Mutations in an antibody Fv modelled against ATP synthase subunit delta

Target, ATP synthase subunit delta from Desulfofervidus auxilii (possibly one domain; residues cited without a prefix): MIGIGIARRYATALFKVGLEDNKVEEYGKELKEITDFLEANKDLKSYLITPLFEKSLRKQVLETILEKANLSEIMKRFLTLLFDKKRLLYLKDIFNYYATLLDEYKGICRAELISAVSLTDDILEAIKARLKEVTGKKEVVLEIKEDPQLIGGVVTKIGDMVYDGSIRRQLNILKENLKRGEV

Starting Fv (residues prefixed HC or LC for heavy or light chain, numbered sequentially along each): VH: EVQLVESGGDLVKPGGSLKLSCAASGFTSSDDLMSWVRQTPDKRLEWVATIFDPMGFTYYPDTVKGRFTISRDNAKNTLYLQMSSLKSEDTAMYYCTREPDDEEEDTDGFDYWGQGTSVTVSS VL: NIMMTQSPSSLAVSAGEKVTMNCKSSQSLFLSNFNANVLAWYQQKPGQSPKLLIYWASNRASGVPDRFTGSGSGTDFTLTISSVQTEDLAVYYCHQNPLYFTWTFGGGTKLEIK

All structures and outcomes here are computed rather than measured, and real binding may differ.

1. HC D31Q + HC M55F + LC N33Q is predicted to strengthen binding and becomes the parent. HC Q31 gives up a salt bridge and only grazes K85. In CDR-H2, HC F55 keeps the methionine's contact with F78 and exchanges A13 and L81 for V17, nonpolar surroundings that suit a ring. The longer LC Q33 hydrogen-bonds to the backbone of D93 and Y97 instead of N96. HC E99 switches its salt bridge from R8 to R9, which HC D101 also engages. No single mutation can be credited.

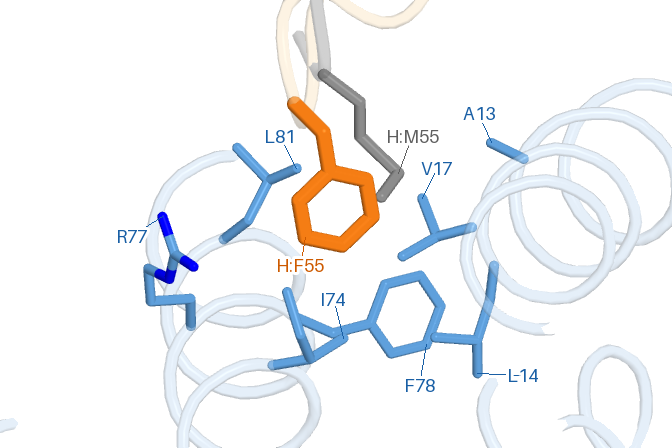
HC M55F near A13, V17, F78 and L81, with the old side chain in gray, the new one in orange and target residues in blue. Here and below, any dashes link polar atoms that lie close in one sampled model; the text follows the consensus of the predictions, so the two can differ.

2. HC F52A + HC P54I + LC S32R + LC Y100T is a much poorer predicted binder, and the parent stays. Alanine removes the HC F52 ring from R9, Y10 and A13, although HC I54 extends onto those residues. LC R32 gains a salt bridge to E112, while LC T100 loses the tyrosine's contact with E104. The missing ring at HC 52 is a plausible cause, which would imply that a neighboring aliphatic side chain cannot replace it.

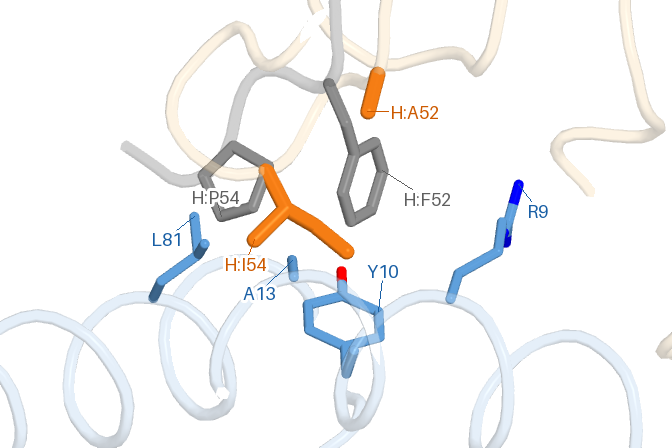
HC P54I and HC F52A with R9, Y10, A13 and L81.

3. HC Q31D + LC Y100L + LC F101T is predicted to be tolerated, with no gain, so the parent is kept. HC D31 restores the K85 salt bridge. In CDR-L3, LC L100 leaves E104 and only brushes T12 and L101, and LC T101 loses the phenylalanine's contacts with T12 and K16. Either these rings contribute little or the recovered ion pair offsets their loss.

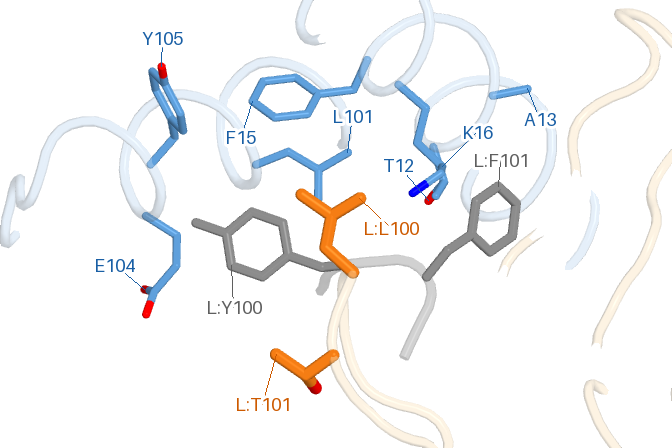
LC Y100L and LC F101T with T12, K16, L101 and E104.

4. With HC F57A + LC S32A, predicted affinity is higher, and this design becomes the parent. HC F57 lies against K16, V17 and E20, whereas the alanine sits against A13 and K16. A methyl group may let CDR-H2 settle more comfortably on this helix. LC A32 keeps the serine's contact with G159, and HC Q31 gains a hydrogen bond to K85. The two mutations' contributions cannot be separated.

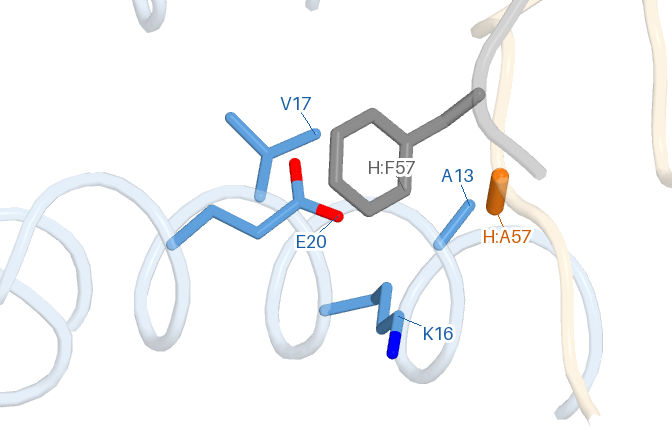
HC F57A with A13, K16, V17 and E20.

5. HC T28N + HC E103P + LC Y100L + LC F101T leaves predicted affinity about the same and is not carried forward. HC 28 has no stable target contact in either form. In CDR-H3, HC P103 cannot make the glutamate's hydrogen bond to Y90, but it stays against I6 and Y90 and adds R87. The LC substitutions give up contacts with T12, F15, L101 and E104. Their tolerance here, without HC D31, suggests that the CDR-L3 rings are dispensable.

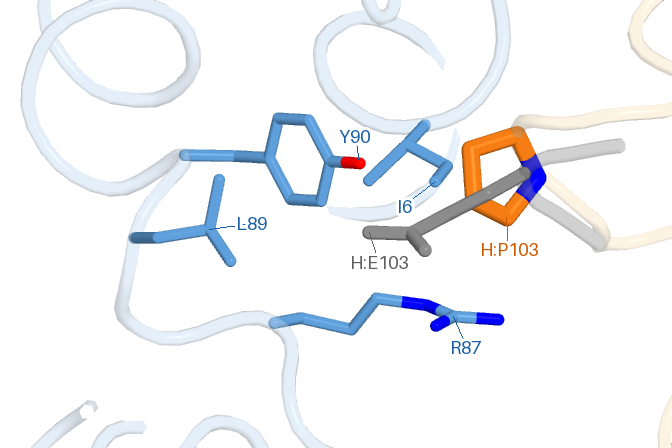
HC E103P with I6, R87 and Y90.

6. For HC S30E + HC D53S + HC P54V + HC P100R, the modelled interaction gets stronger, making this the parent. HC 30 and HC 53 make no lasting target contact before or after. HC P54 touches only L81, while the branched valine meets Y10, A13, F78 and L81. Filling this hydrophobic patch is a likely contribution, though it is not tested alone. HC R100 loses the proline's backbone hydrogen bond to R9 and barely reaches that residue. HC Y59 and HC D106 gain hydrogen bonds to the backbone of K16 and I6, respectively.

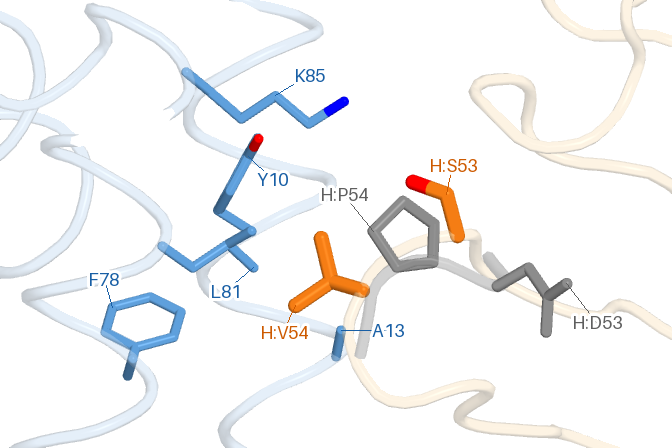
HC P54V and HC D53S with Y10, A13, F78, L81 and K85.

7. HC F52Y + LC A36Y + LC Y100R is predicted to weaken binding, and design 6 remains the parent. HC Y52 preserves the ring's contacts with R9, T12 and A13. LC Y36 rests on I4, which alanine scarcely reaches, and LC R100 leaves L101 but forms a salt bridge with E104. These local changes do not readily explain the decline. It may be indirect, as HC D106 loses its hold on G5 and I6, and LC Q33 leaves N96.

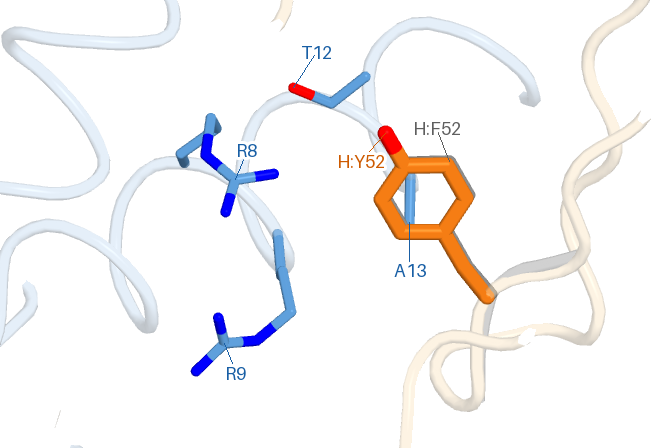
HC F52Y with R9, T12 and A13.

8. Predicted affinity is lower for HC L33F + HC E103D + LC F30Y, which is dropped. HC F33 still contacts R9, and LC Y30 still contacts D160. HC D103 keeps the glutamate's charge but loses the R87 salt bridge and the contacts with I6 and Y90, presumably because it is a methylene shorter. Since proline preserves those contacts in design 5 and is tolerated, occupying this site may matter more than charge. HC A57 also parts from A13 and K16.

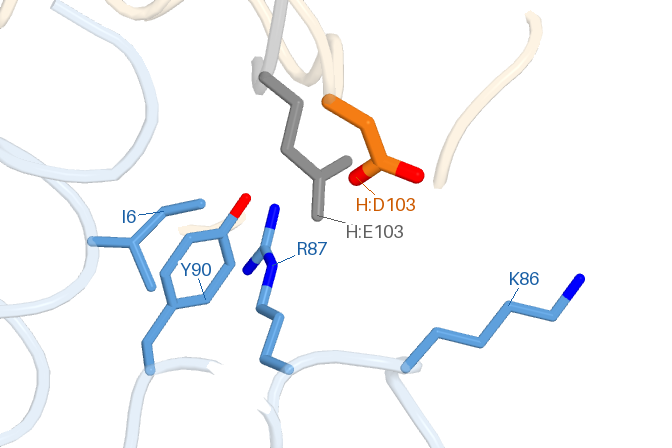
HC E103D with I6, R87 and Y90.

9. HC L33R + HC F52M is predicted to be highly damaging, so the parent is unchanged. Like the leucine, HC R33 lies against R9, but it brings a positive charge close to that arginine. HC M52 retains R9 while losing T12 and A13, and HC Y59 loses its backbone bond to K16. Charge repulsion and the loss of a flat aromatic surface could both contribute, the latter consistent with design 2.

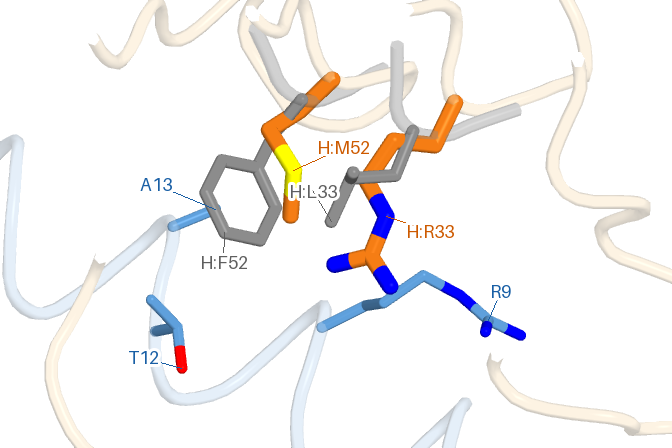
HC F52M and HC L33R with R9, T12 and A13.

10. With HC D101I + HC D108P, the modelled interaction gets far weaker, and the parent is retained. HC D101 forms salt bridges with R9 and R87, whereas isoleucine offers only nonpolar contact with I6 and R9. HC P108 loses the aspartate's salt bridge to R8 and hardly meets it. HC D106 also loses its backbone bond to I6. This arginine-rich surface appears to need carboxylate partners, although proline may additionally distort CDR-H3.

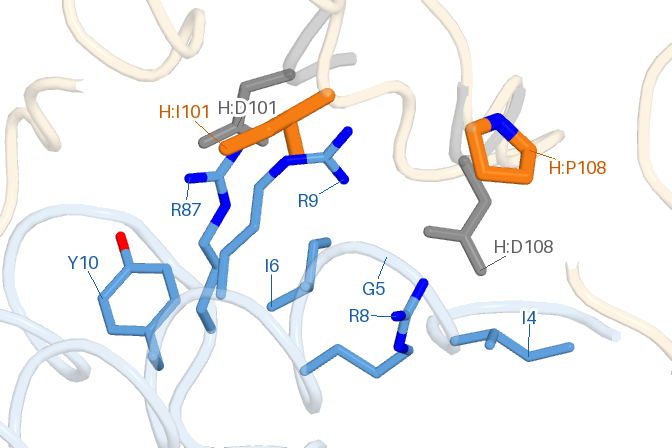
HC D101I and HC D108P with I6, R8, R9 and R87.

11. HC A57V + LC F34P is a poorer predicted binder and is set aside. HC V57 keeps A13 but loses K16. In CDR-L1, LC F34 spans I4, R8, D93 and Y97, while the compact proline reaches only M1 and I4. HC D101 also loses its salt bridge to R9. Vacating the ring's site is a plausible cost, but the bulkier valine may share responsibility.

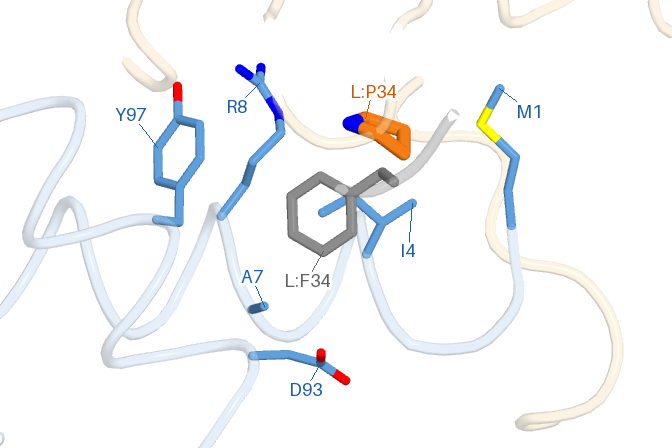
LC F34P with M1, I4, R8, D93 and Y97.

12. HC F52Y + LC N97S + LC P98I + LC Y100H is predicted to be tolerated without improving on the parent, which stays. HC Y52 again keeps R9, T12 and A13, so its hydroxyl is unlikely to explain design 7 alone. LC S97 preserves a backbone hydrogen bond to R8, and LC I98 keeps the one to Y97 but loses the one to R8. LC H100 moves from L101 and E104 to R8 and T12. CDR-L3 may accept varied side chains because it binds partly through its main chain.

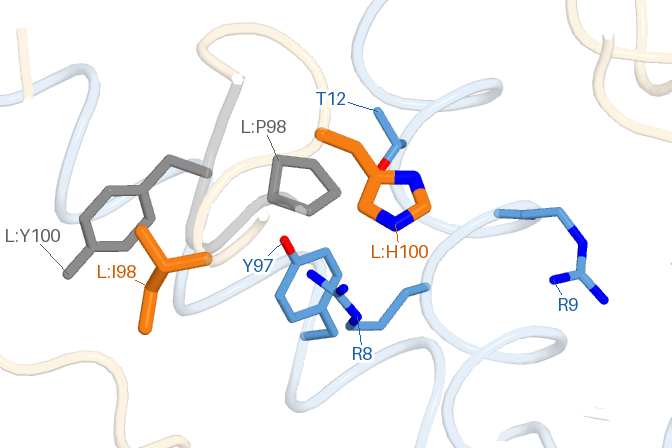
LC Y100H and LC P98I with R8, T12 and Y97, the old binder superposed on the new pose.

13. HC Y59M + HC R100E + LC F34L is predicted to weaken binding and is not adopted. Methionine lacks the hydroxyl available to HC Y59 for bonding to the backbone of T12 and K16, and it keeps only a contact with K16. HC E100, like the arginine, merely skims R9. LC L34 retains I4, R8 and Y97 but loses D93, and HC E103 loses its R87 salt bridge. Either ring loss could matter, and the one at LC 34 agrees with design 11.

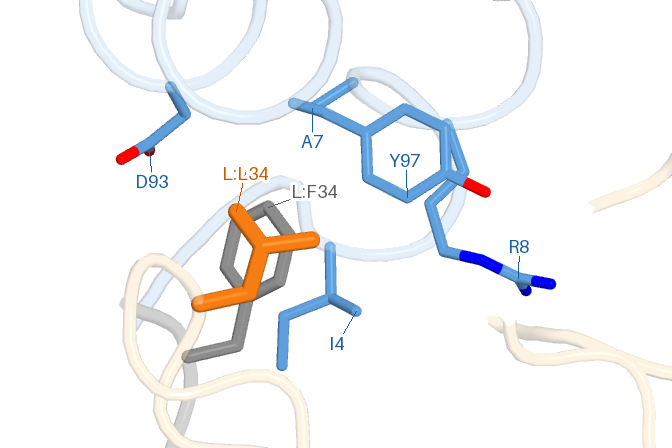
LC F34L with I4, R8, D93 and Y97.

14. Predicted affinity is much lower for HC T58P + HC D102Y + LC A36F + LC F101I, so the parent stands. HC P58 loses a marginal contact with K16, and HC 102 remains peripheral, near R87. LC F36 rests against I4, and LC I101 trades F15 and L101 for K16. The whole pose shifts, separating HC F52 from T12 and HC A57 from A13 and K16. Proline may strain CDR-H2, or bulk at LC 36 may displace the Fv, but the contacts do not single out a cause.

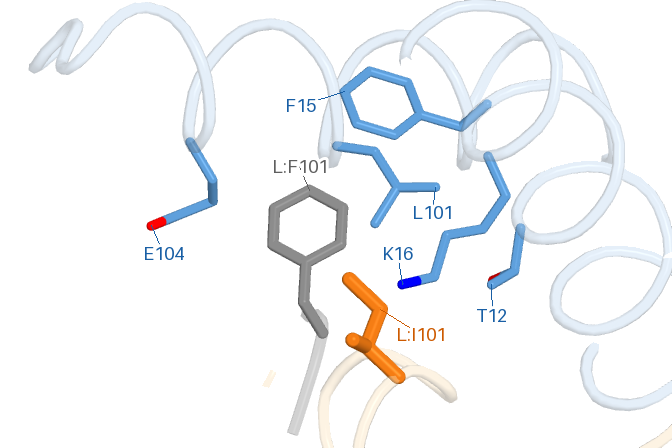
LC F101I with F15, K16 and L101.

Design 6 is the best overall, a far better predicted binder than the start, with a confidently modelled interface. It carries HC S30E + HC D31Q + HC D53S + HC P54V + HC M55F + HC F57A + HC P100R + LC S32A + LC N33Q.

Final sequence: VH: EVQLVESGGDLVKPGGSLKLSCAASGFTSEQDLMSWVRQTPDKRLEWVATIFSVFGATYYPDTVKGRFTISRDNAKNTLYLQMSSLKSEDTAMYYCTRERDDEEEDTDGFDYWGQGTSVTVSS VL: NIMMTQSPSSLAVSAGEKVTMNCKSSQSLFLAQFNANVLAWYQQKPGQSPKLLIYWASNRASGVPDRFTGSGSGTDFTLTISSVQTEDLAVYYCHQNPLYFTWTFGGGTKLEIK

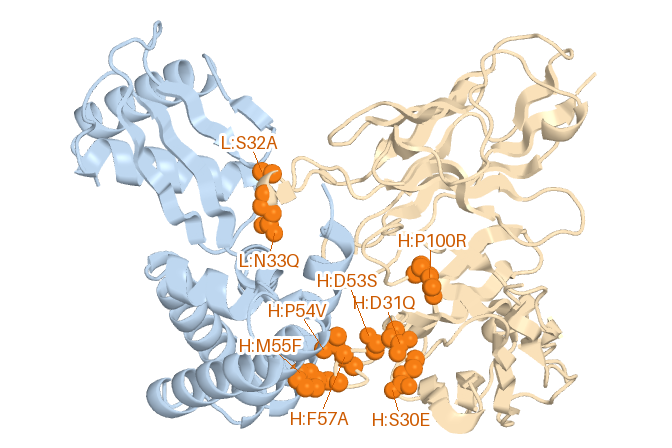
The final complex, with the target in pale blue, the binder in pale orange and side chains that differ from the start as orange spheres.

The predictions, all drawn from combined mutations, favor an acidic CDR-H3 facing the target's arginines: HC D108 at R8, HC E99, HC D101 and HC D106 at R9, and HC D101 and HC E103 at R87. HC 103 should also reach I6 and Y90. CDR-H2 is best served by an aromatic ring at HC 52 over R9, T12 and A13, valine at HC 54 and phenylalanine at HC 55 around F78, a small residue at HC 57, and tyrosine at HC 59 to bond with the helix backbone. Phenylalanine is favored at LC 34 between I4 and Y97, whereas CDR-L3 side chains are more permissive. The predictions argue against removing the HC 52 or LC 34 rings, neutralizing HC D101 and HC D108 together, shortening HC E103 to aspartate, or placing a positive charge at HC 33 beside R9. Bulk at LC 36 and proline at HC 58 are also suspect.